Designing a minibinder against tropinone reductase I

Tropinone reductase I is a plant enzyme of tropane alkaloid biosynthesis. The site of interest consists of a beta strand, a neighboring helix and nearby loops. A 74-residue minibinder lays its fourth strand alongside the target's strand and rests its helix against the target's helix.

The target sequence, possibly only part of the enzyme: MAQEGNGNSSRCSSHNGDNGNRWSLQGMTALVTGGTKGIGHAVVEELARLGATVYTCSRNEAEINECLKDWKSKGFRVAGSACDVSSKSEREKLMFAVSSVFHGKLNILVSLTRP

The starting binder: EEFAAIEMKTKKGGKYRLEITNRKDGSLEMLLSNKKGEQVEFFISNPNDSKKIRGLEKVIKKVFKKFIKEEENQ

Modelled complex:
Amino acid sequence: MAQEGNGNSSRCSSHNGDNGNRWSLQGMTALVTGGTKGIGHAVVEELARLGATVYTCSRNEAEINECLKDWKSKGFRVAGSACDVSSKSEREKLMFAVSSVFHGKLNILVSLTRP
Amino acid sequence: EEFAAIEMKTKKGGKYRLEITNRKDGSLEMLLSNKKGEQVEFFISNPNDSKKIRGLEKVIKKVFKKFIKEEENQ
Repeated sequence: MAQEGNGNSSRCSSHNGDNGNRWSLQGMTALVTGGTKGIGHAVVEELARLGATVYTCSRNEAEINECLKDWKSKGFRVAGSACDVSSKSEREKLMFAVSSVFHGKLNILVSLTRP
Repeated sequence: EEFAAIEMKTKKGGKYRLEITNRKDGSLEMLLSNKKGEQVEFFISNPNDSKKIRGLEKVIKKVFKKFIKEEENQ
């Protein structure tokens, strides 16, 4: 018998095959700044894969549009817009858009900062 | 309000700091930073929703792993 860890869920140590519904983020809303590259992209995908609804942004409009298309094709619930988060006025417009999409409910904020 | 900080070293000698704040209003703030000053921060307004807590833990773990891995590959 091979070791447990893939494809076989019935054993004395059944906690390894326990259902993943306890890991669900369905109903959770998240804003991820800088979600088109690197760690931000990973954050968006992991949140969405678990069922969260995500709003994200990037300074680069072409990059955000490309990512949104890709995420839609994967069935992820992700929205987004171009935003330079160093600009106060653009941050305010972002927060208005986020509030509109999430109907005033934001559970998770993820921000990434480079010095 | 409760605050904890942990300093960590990776196998390749990179140094990281994880700061965790349980705020008085019940929200959770987590901040992972490296010696270059790069940071990833999570702010969660209602982390004690018991049916969602494991999903949040999974996301945070994966993101922190990736943050450390990307630093080691620079």

All structures and binding outcomes here come from computational prediction, not from measurement. Each candidate carries one or more replacements and is compared with the parent, the best design up to that point.

The first candidate combines E38W, K62A, V63F and F67Y. Binder E38 and K62 form salt bridges with target R114 and E46, while binder V63 and F67 touch target V43 and I39. The set is predicted to weaken binding sharply, and no reliable complex emerges. Lost charge pairs or added bulk could be responsible.

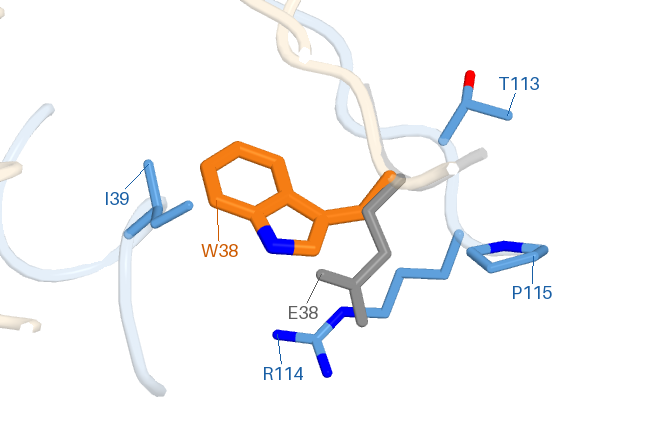
E38W near target I39, T113, R114 and P115, with the old side chain gray, the new one orange and target residues blue. The close-ups each come from a single predicted structure, whose polar contacts are dashed; the text follows the consensus of the predictions, so the two can differ.

Q39E and F42W both sit in the binder's pairing strand, where Q39 makes a backbone hydrogen bond with target T113 and F42 rests on target V110. This candidate is predicted to bind far worse, with no dependable placement. Tryptophan may be too large here, though the new charge could also matter.

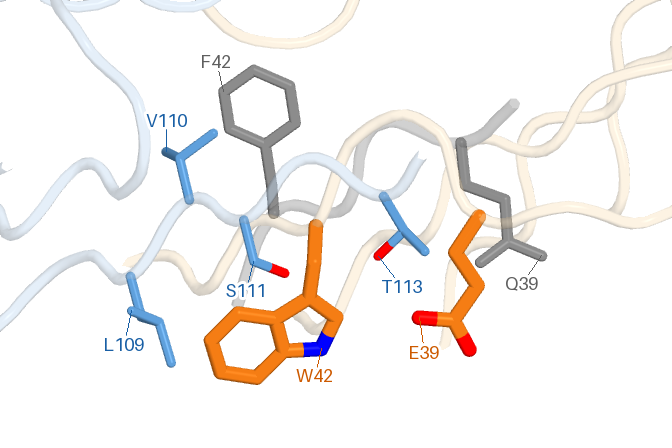
Q39E and F42W, overlaid on the parent's pose, beside target L109, V110, S111 and T113.

G55A adds a methyl group in the binder's helix, where glycine only grazes target W23, L25 and L50. The replacement is predicted to be beneficial. Alanine now sits against target L25, so it probably fills a small gap, and it also suits a helix better than glycine does. This candidate becomes the parent.

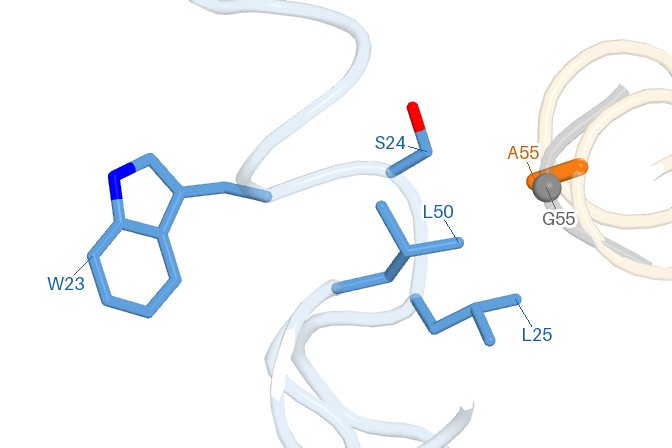
G55A among target W23, S24, L25 and L50.

F42M, on its own, exchanges the ring lying against target V110 for a flexible chain. Binding is predicted to weaken greatly, and the binder finds no convincing position. Hydrophobicity alone seems insufficient here; shape or a preference for strand geometry may count too.

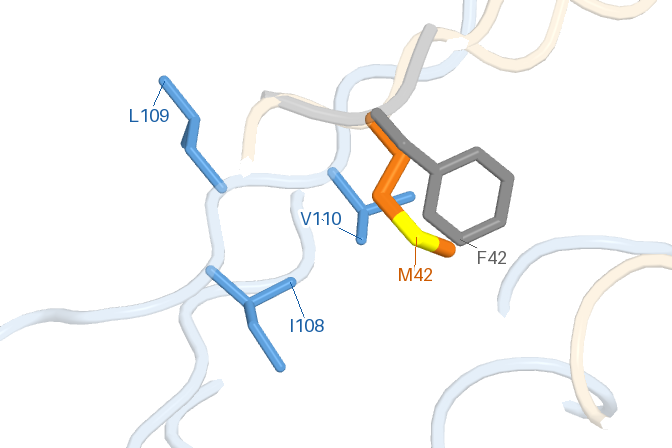
F42M beside target I108, L109 and V110.

Next come F43L and I44P. Binder F43 pairs its backbone with target L109, and binder I44 leans on target I108. The pair is predicted to be strongly deleterious, leaving the docking uncertain. Proline is the likelier cause, since it lacks an amide hydrogen and distorts strands, but it is not tested alone.

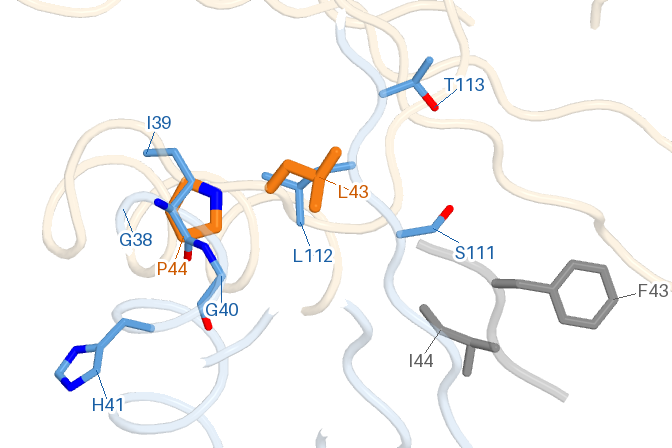
F43L and I44P, overlaid on the parent's pose, with target G38 to H41 and S111 to T113.

L56M and V59F alter the binder's helix, where L56 touches target L25 and I108, and V59 touches target E46 and L47. The candidate is predicted to bind worse. Methionine keeps the same partners, and phenylalanine adds target V43 and L50. More contact need not mean a better fit, and the ring may crowd the two helices.

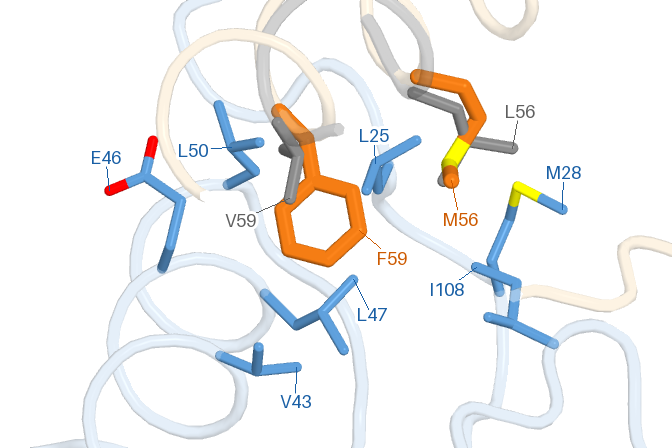
V59F and L56M with target L25, M28, V43, E46, L47, L50 and I108.

Another candidate pairs G37L with E70R. Binder G37 lightly brushes target T113 and P115, and binder E70 lies against target I39. The change is predicted to be neutral, so the parent stays. Leucine reaches target P115 and arginine shifts to target G38, with no apparent net gain.

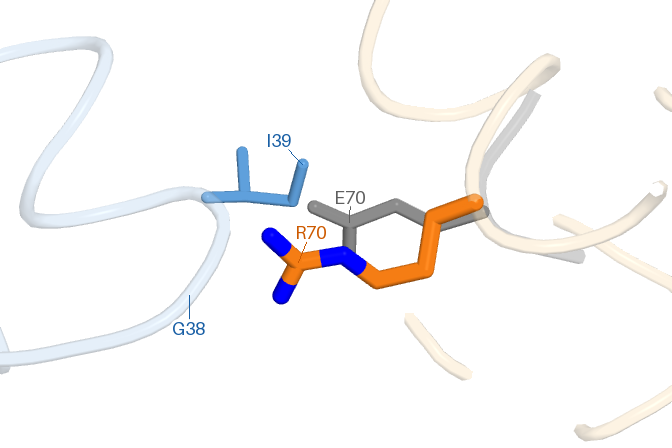
E70R near target G38 and I39.

F67G removes a ring from the binder's helix that has only glancing contact with target I39 in this parent. It is predicted to weaken binding severely, and no trustworthy complex forms. So faint a contact hardly explains this. The ring may support the binder's own fold, and glycine may loosen the helix.

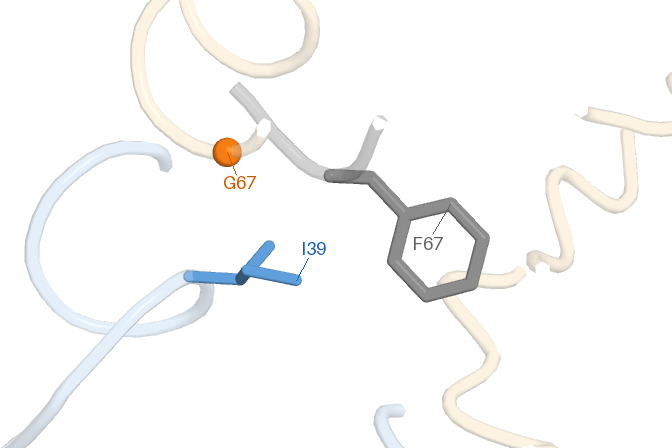
F67G next to target I39.

V40S and S45N lie toward opposite ends of the pairing strand. Binder V40 touches target L112, while binder S45, in the following loop, hydrogen bonds to the backbone of target L106 and N107. The candidate is predicted to bind much worse and has no clear docking. Serine gives up a hydrophobic contact, and asparagine may disturb the loop.

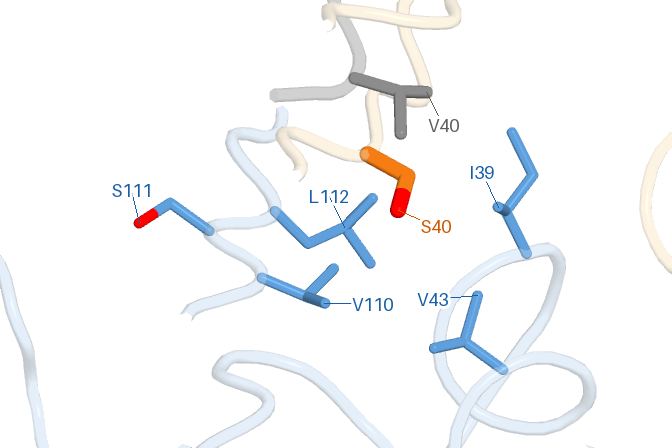
V40S with target I39, V43, V110, S111 and L112.

I44Q and F67P replace the binder residues that rest on target I108 and skim target I39. Together they are predicted to be highly deleterious, and the arrangement of the chains is unresolved. A polar group in a greasy spot and a proline in a helix are both plausible causes.

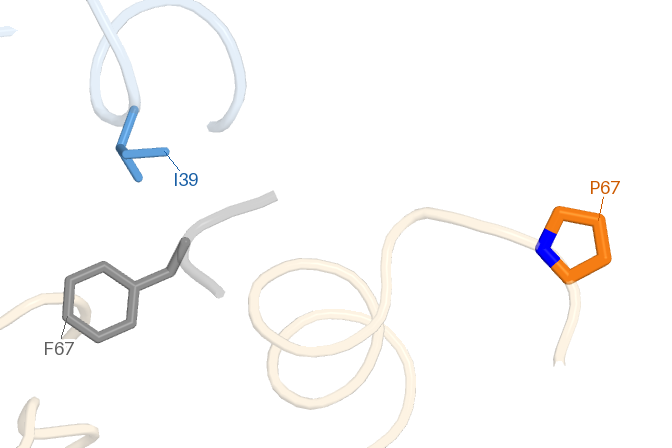
F67P, overlaid on the parent's pose, near target I39.

V40I, S45H, K52P and K62H arrive together. Binder V40 touches target L112, and binder S45 bonds to the backbone of target L106 and N107. Binder K52 meets target M28 and the backbone of Q26, and binder K62 pairs with target E46. Binding is predicted to weaken drastically, without a credible pose. A helical proline is again suspect, though the effects cannot be separated.

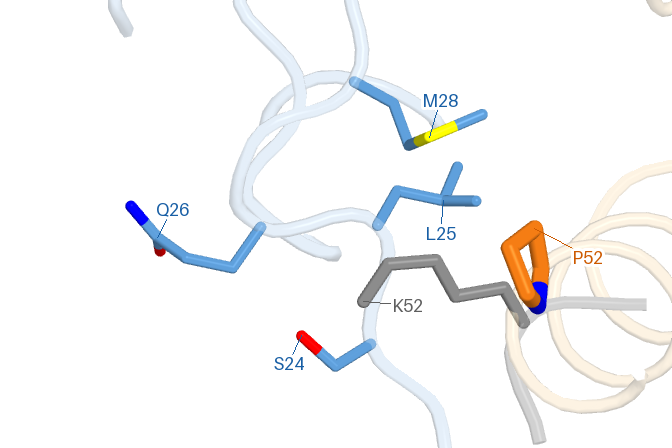
K52P near target S24, L25, Q26 and M28.

The next candidate carries G37Q, E38K, K66F and E71R. Binder E38 forms a salt bridge with target R114 and touches P115, binder K66 lies on target A42, and binder G37 and E71 sit loosely by the target's end. It is predicted to bind far worse, with no settled position. Two new positive charges near target R114 may repel it.

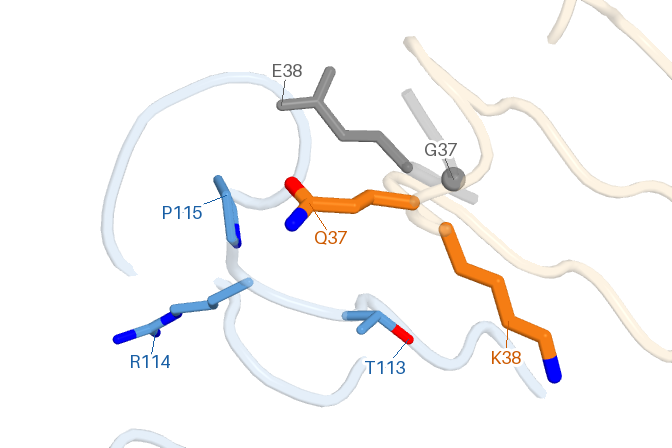
E38K and G37Q near target T113, R114 and P115.

E38L and E41F exchange two acidic residues in the binder's strand. E38 holds the salt bridge with target R114, and E41 pairs its backbone with target S111. The pair is predicted to strengthen binding greatly. Phenylalanine keeps the backbone bond and also covers target L109, while leucine only brushes the target's end. The new hydrophobic contact is an attractive explanation, but neither replacement is isolated. Both enter the parent.

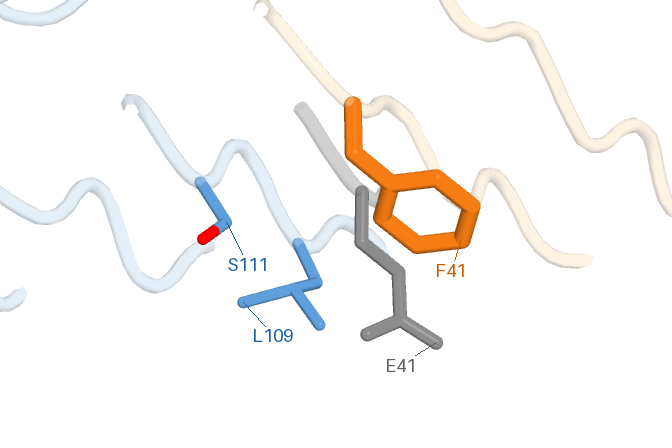
E41F beside target L109 and S111.

F42I, K51S, K52I and R54M follow. Binder F42 rests on target V110, K51 grazes target S24, K52 touches target L25 and M28, and R54 has no lasting partner. The candidate is predicted to bind better and becomes the parent. The isoleucines keep contact with target V110 and M28, while serine and methionine touch little or nothing. Branched isoleucine may suit the strand where methionine does not, but the credit belongs to the group.

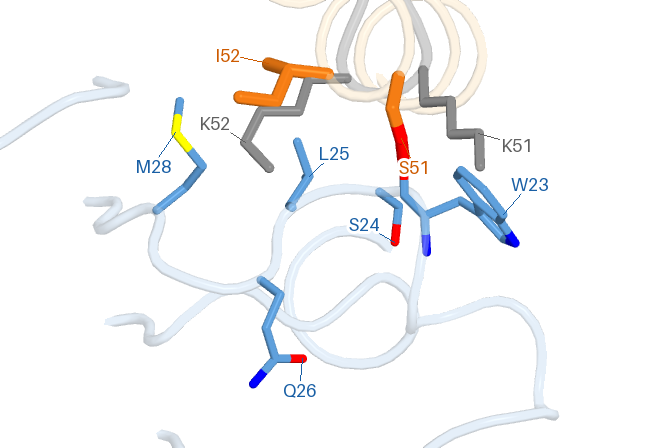
K52I and K51S near target W23, S24, L25, Q26 and M28.

Q39M, F41D, V63S and F67V span both binder elements. Q39 pairs with target T113, F41 covers target L109 and pairs with S111, V63 skims target V43, and F67 meets target I39. The set is predicted to be very deleterious. The backbone pairing survives and serine adds hydrogen bonds to the target's helix, but aspartate leaves target L109 uncovered. That loss fits a preference for a hydrophobic residue at binder position 41, without proving it.

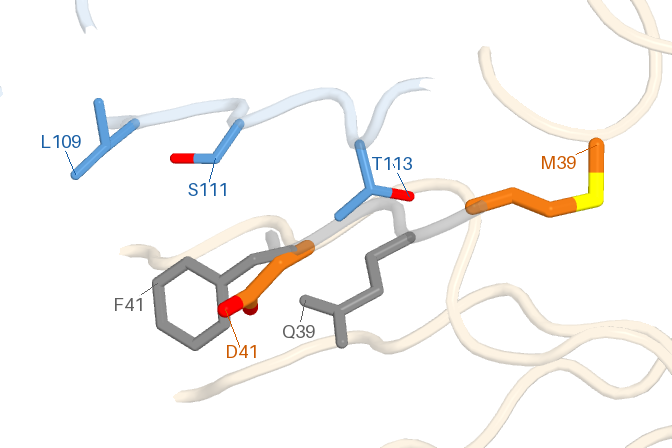
Q39M and F41D beside target L109, S111 and T113.

N22F changes a residue in the binder's second strand that makes no sustained contact with the target. It is predicted to leave binding about the same and is not kept. The ring finds no partner either, which probably explains the result.

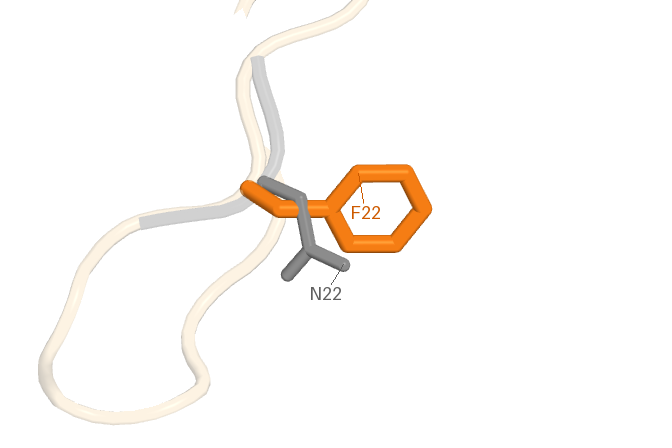
N22F, with no target residue close enough to draw.

G37D places an acid where the binder's glycine lightly touches target T113, R114 and P115. It is predicted to weaken binding considerably. Aspartate makes no salt bridge with target R114, and binder V40 and S45 lose contacts with target I39 and N107. Since leucine is tolerated here in an earlier parent, the trouble may be aspartate's charge or its poor fit to a strand.

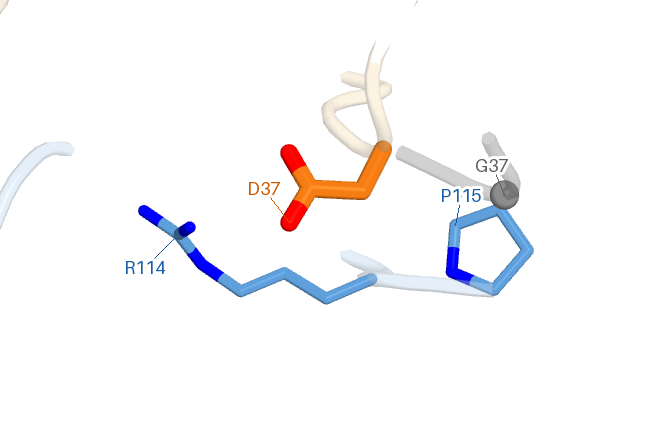
G37D near target R114 and P115.

K58A shortens a lysine in the binder's helix that lies against target L50. This candidate is predicted to bind much worse. Alanine no longer reaches that leucine, and binder K62 moves near the like charge of target R49. The lysine's long carbon chain probably serves as a hydrophobic cover.

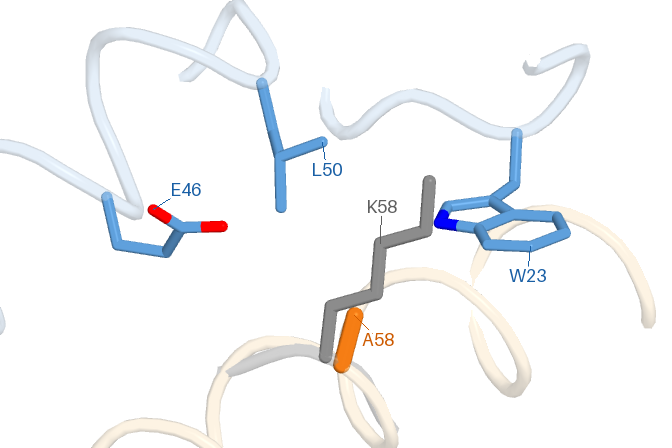
K58A with target W23, E46 and L50.

F43Y comes with E70S. Binder F43 pairs its backbone with target L109, and binder E70 touches target I39 and forms a salt bridge with R114. Binding is predicted to weaken, so the parent stands. Tyrosine keeps the pairing and adds contact with target L109, but serine loses both partners. That loss may be the cost, although an earlier parent tolerates arginine at position 70.

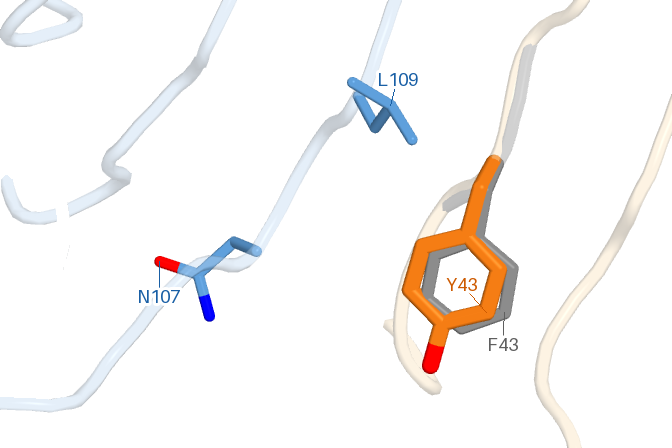
F43Y near target N107 and L109.

The best design therefore carries E38L, E41F, F42I, K51S, K52I, R54M and G55A. It is predicted to bind far better than the starting binder, and its interface is modelled with confidence.

The final sequence: EEFAAIEMKTKKGGKYRLEITNRKDGSLEMLLSNKKGLQVFIFISNPNDSSIIMALEKVIKKVFKKFIKEEENQ

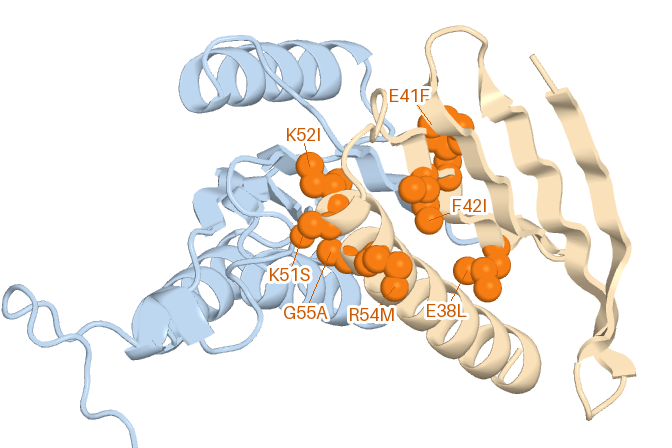
The final complex, with the target pale blue, the binder pale orange and the side chains that differ from the start as orange spheres.

The predictions favor a binder that extends the target's strand, with binder positions 39, 41, 43 and 45 hydrogen bonding through their backbones to target T113, S111, L109 and N107. Hydrophobic side chains accompany that pairing: valine at 40 against target L112, phenylalanine at 41 over target L109, and isoleucine or phenylalanine at 42 against target V110.

Along the binder's helix, they favor compact nonpolar residues: I52 at target M28, A55 and L56 at target L25, and V59 at target L47. Longer side chains complete the surface, with binder K58 over target L50, K62 and K66 by target A42, F67 at target I39, and E70 reaching target R114.

The clearest things to avoid, each predicted to be deleterious on its own, are aspartate at binder position 37, methionine at 42, alanine at 58 and glycine at 67. Prolines in the strand or helix, polar residues at 40, 41 or 44, and extra bulk at 59 also look unfavorable, though that evidence comes only from combined replacements.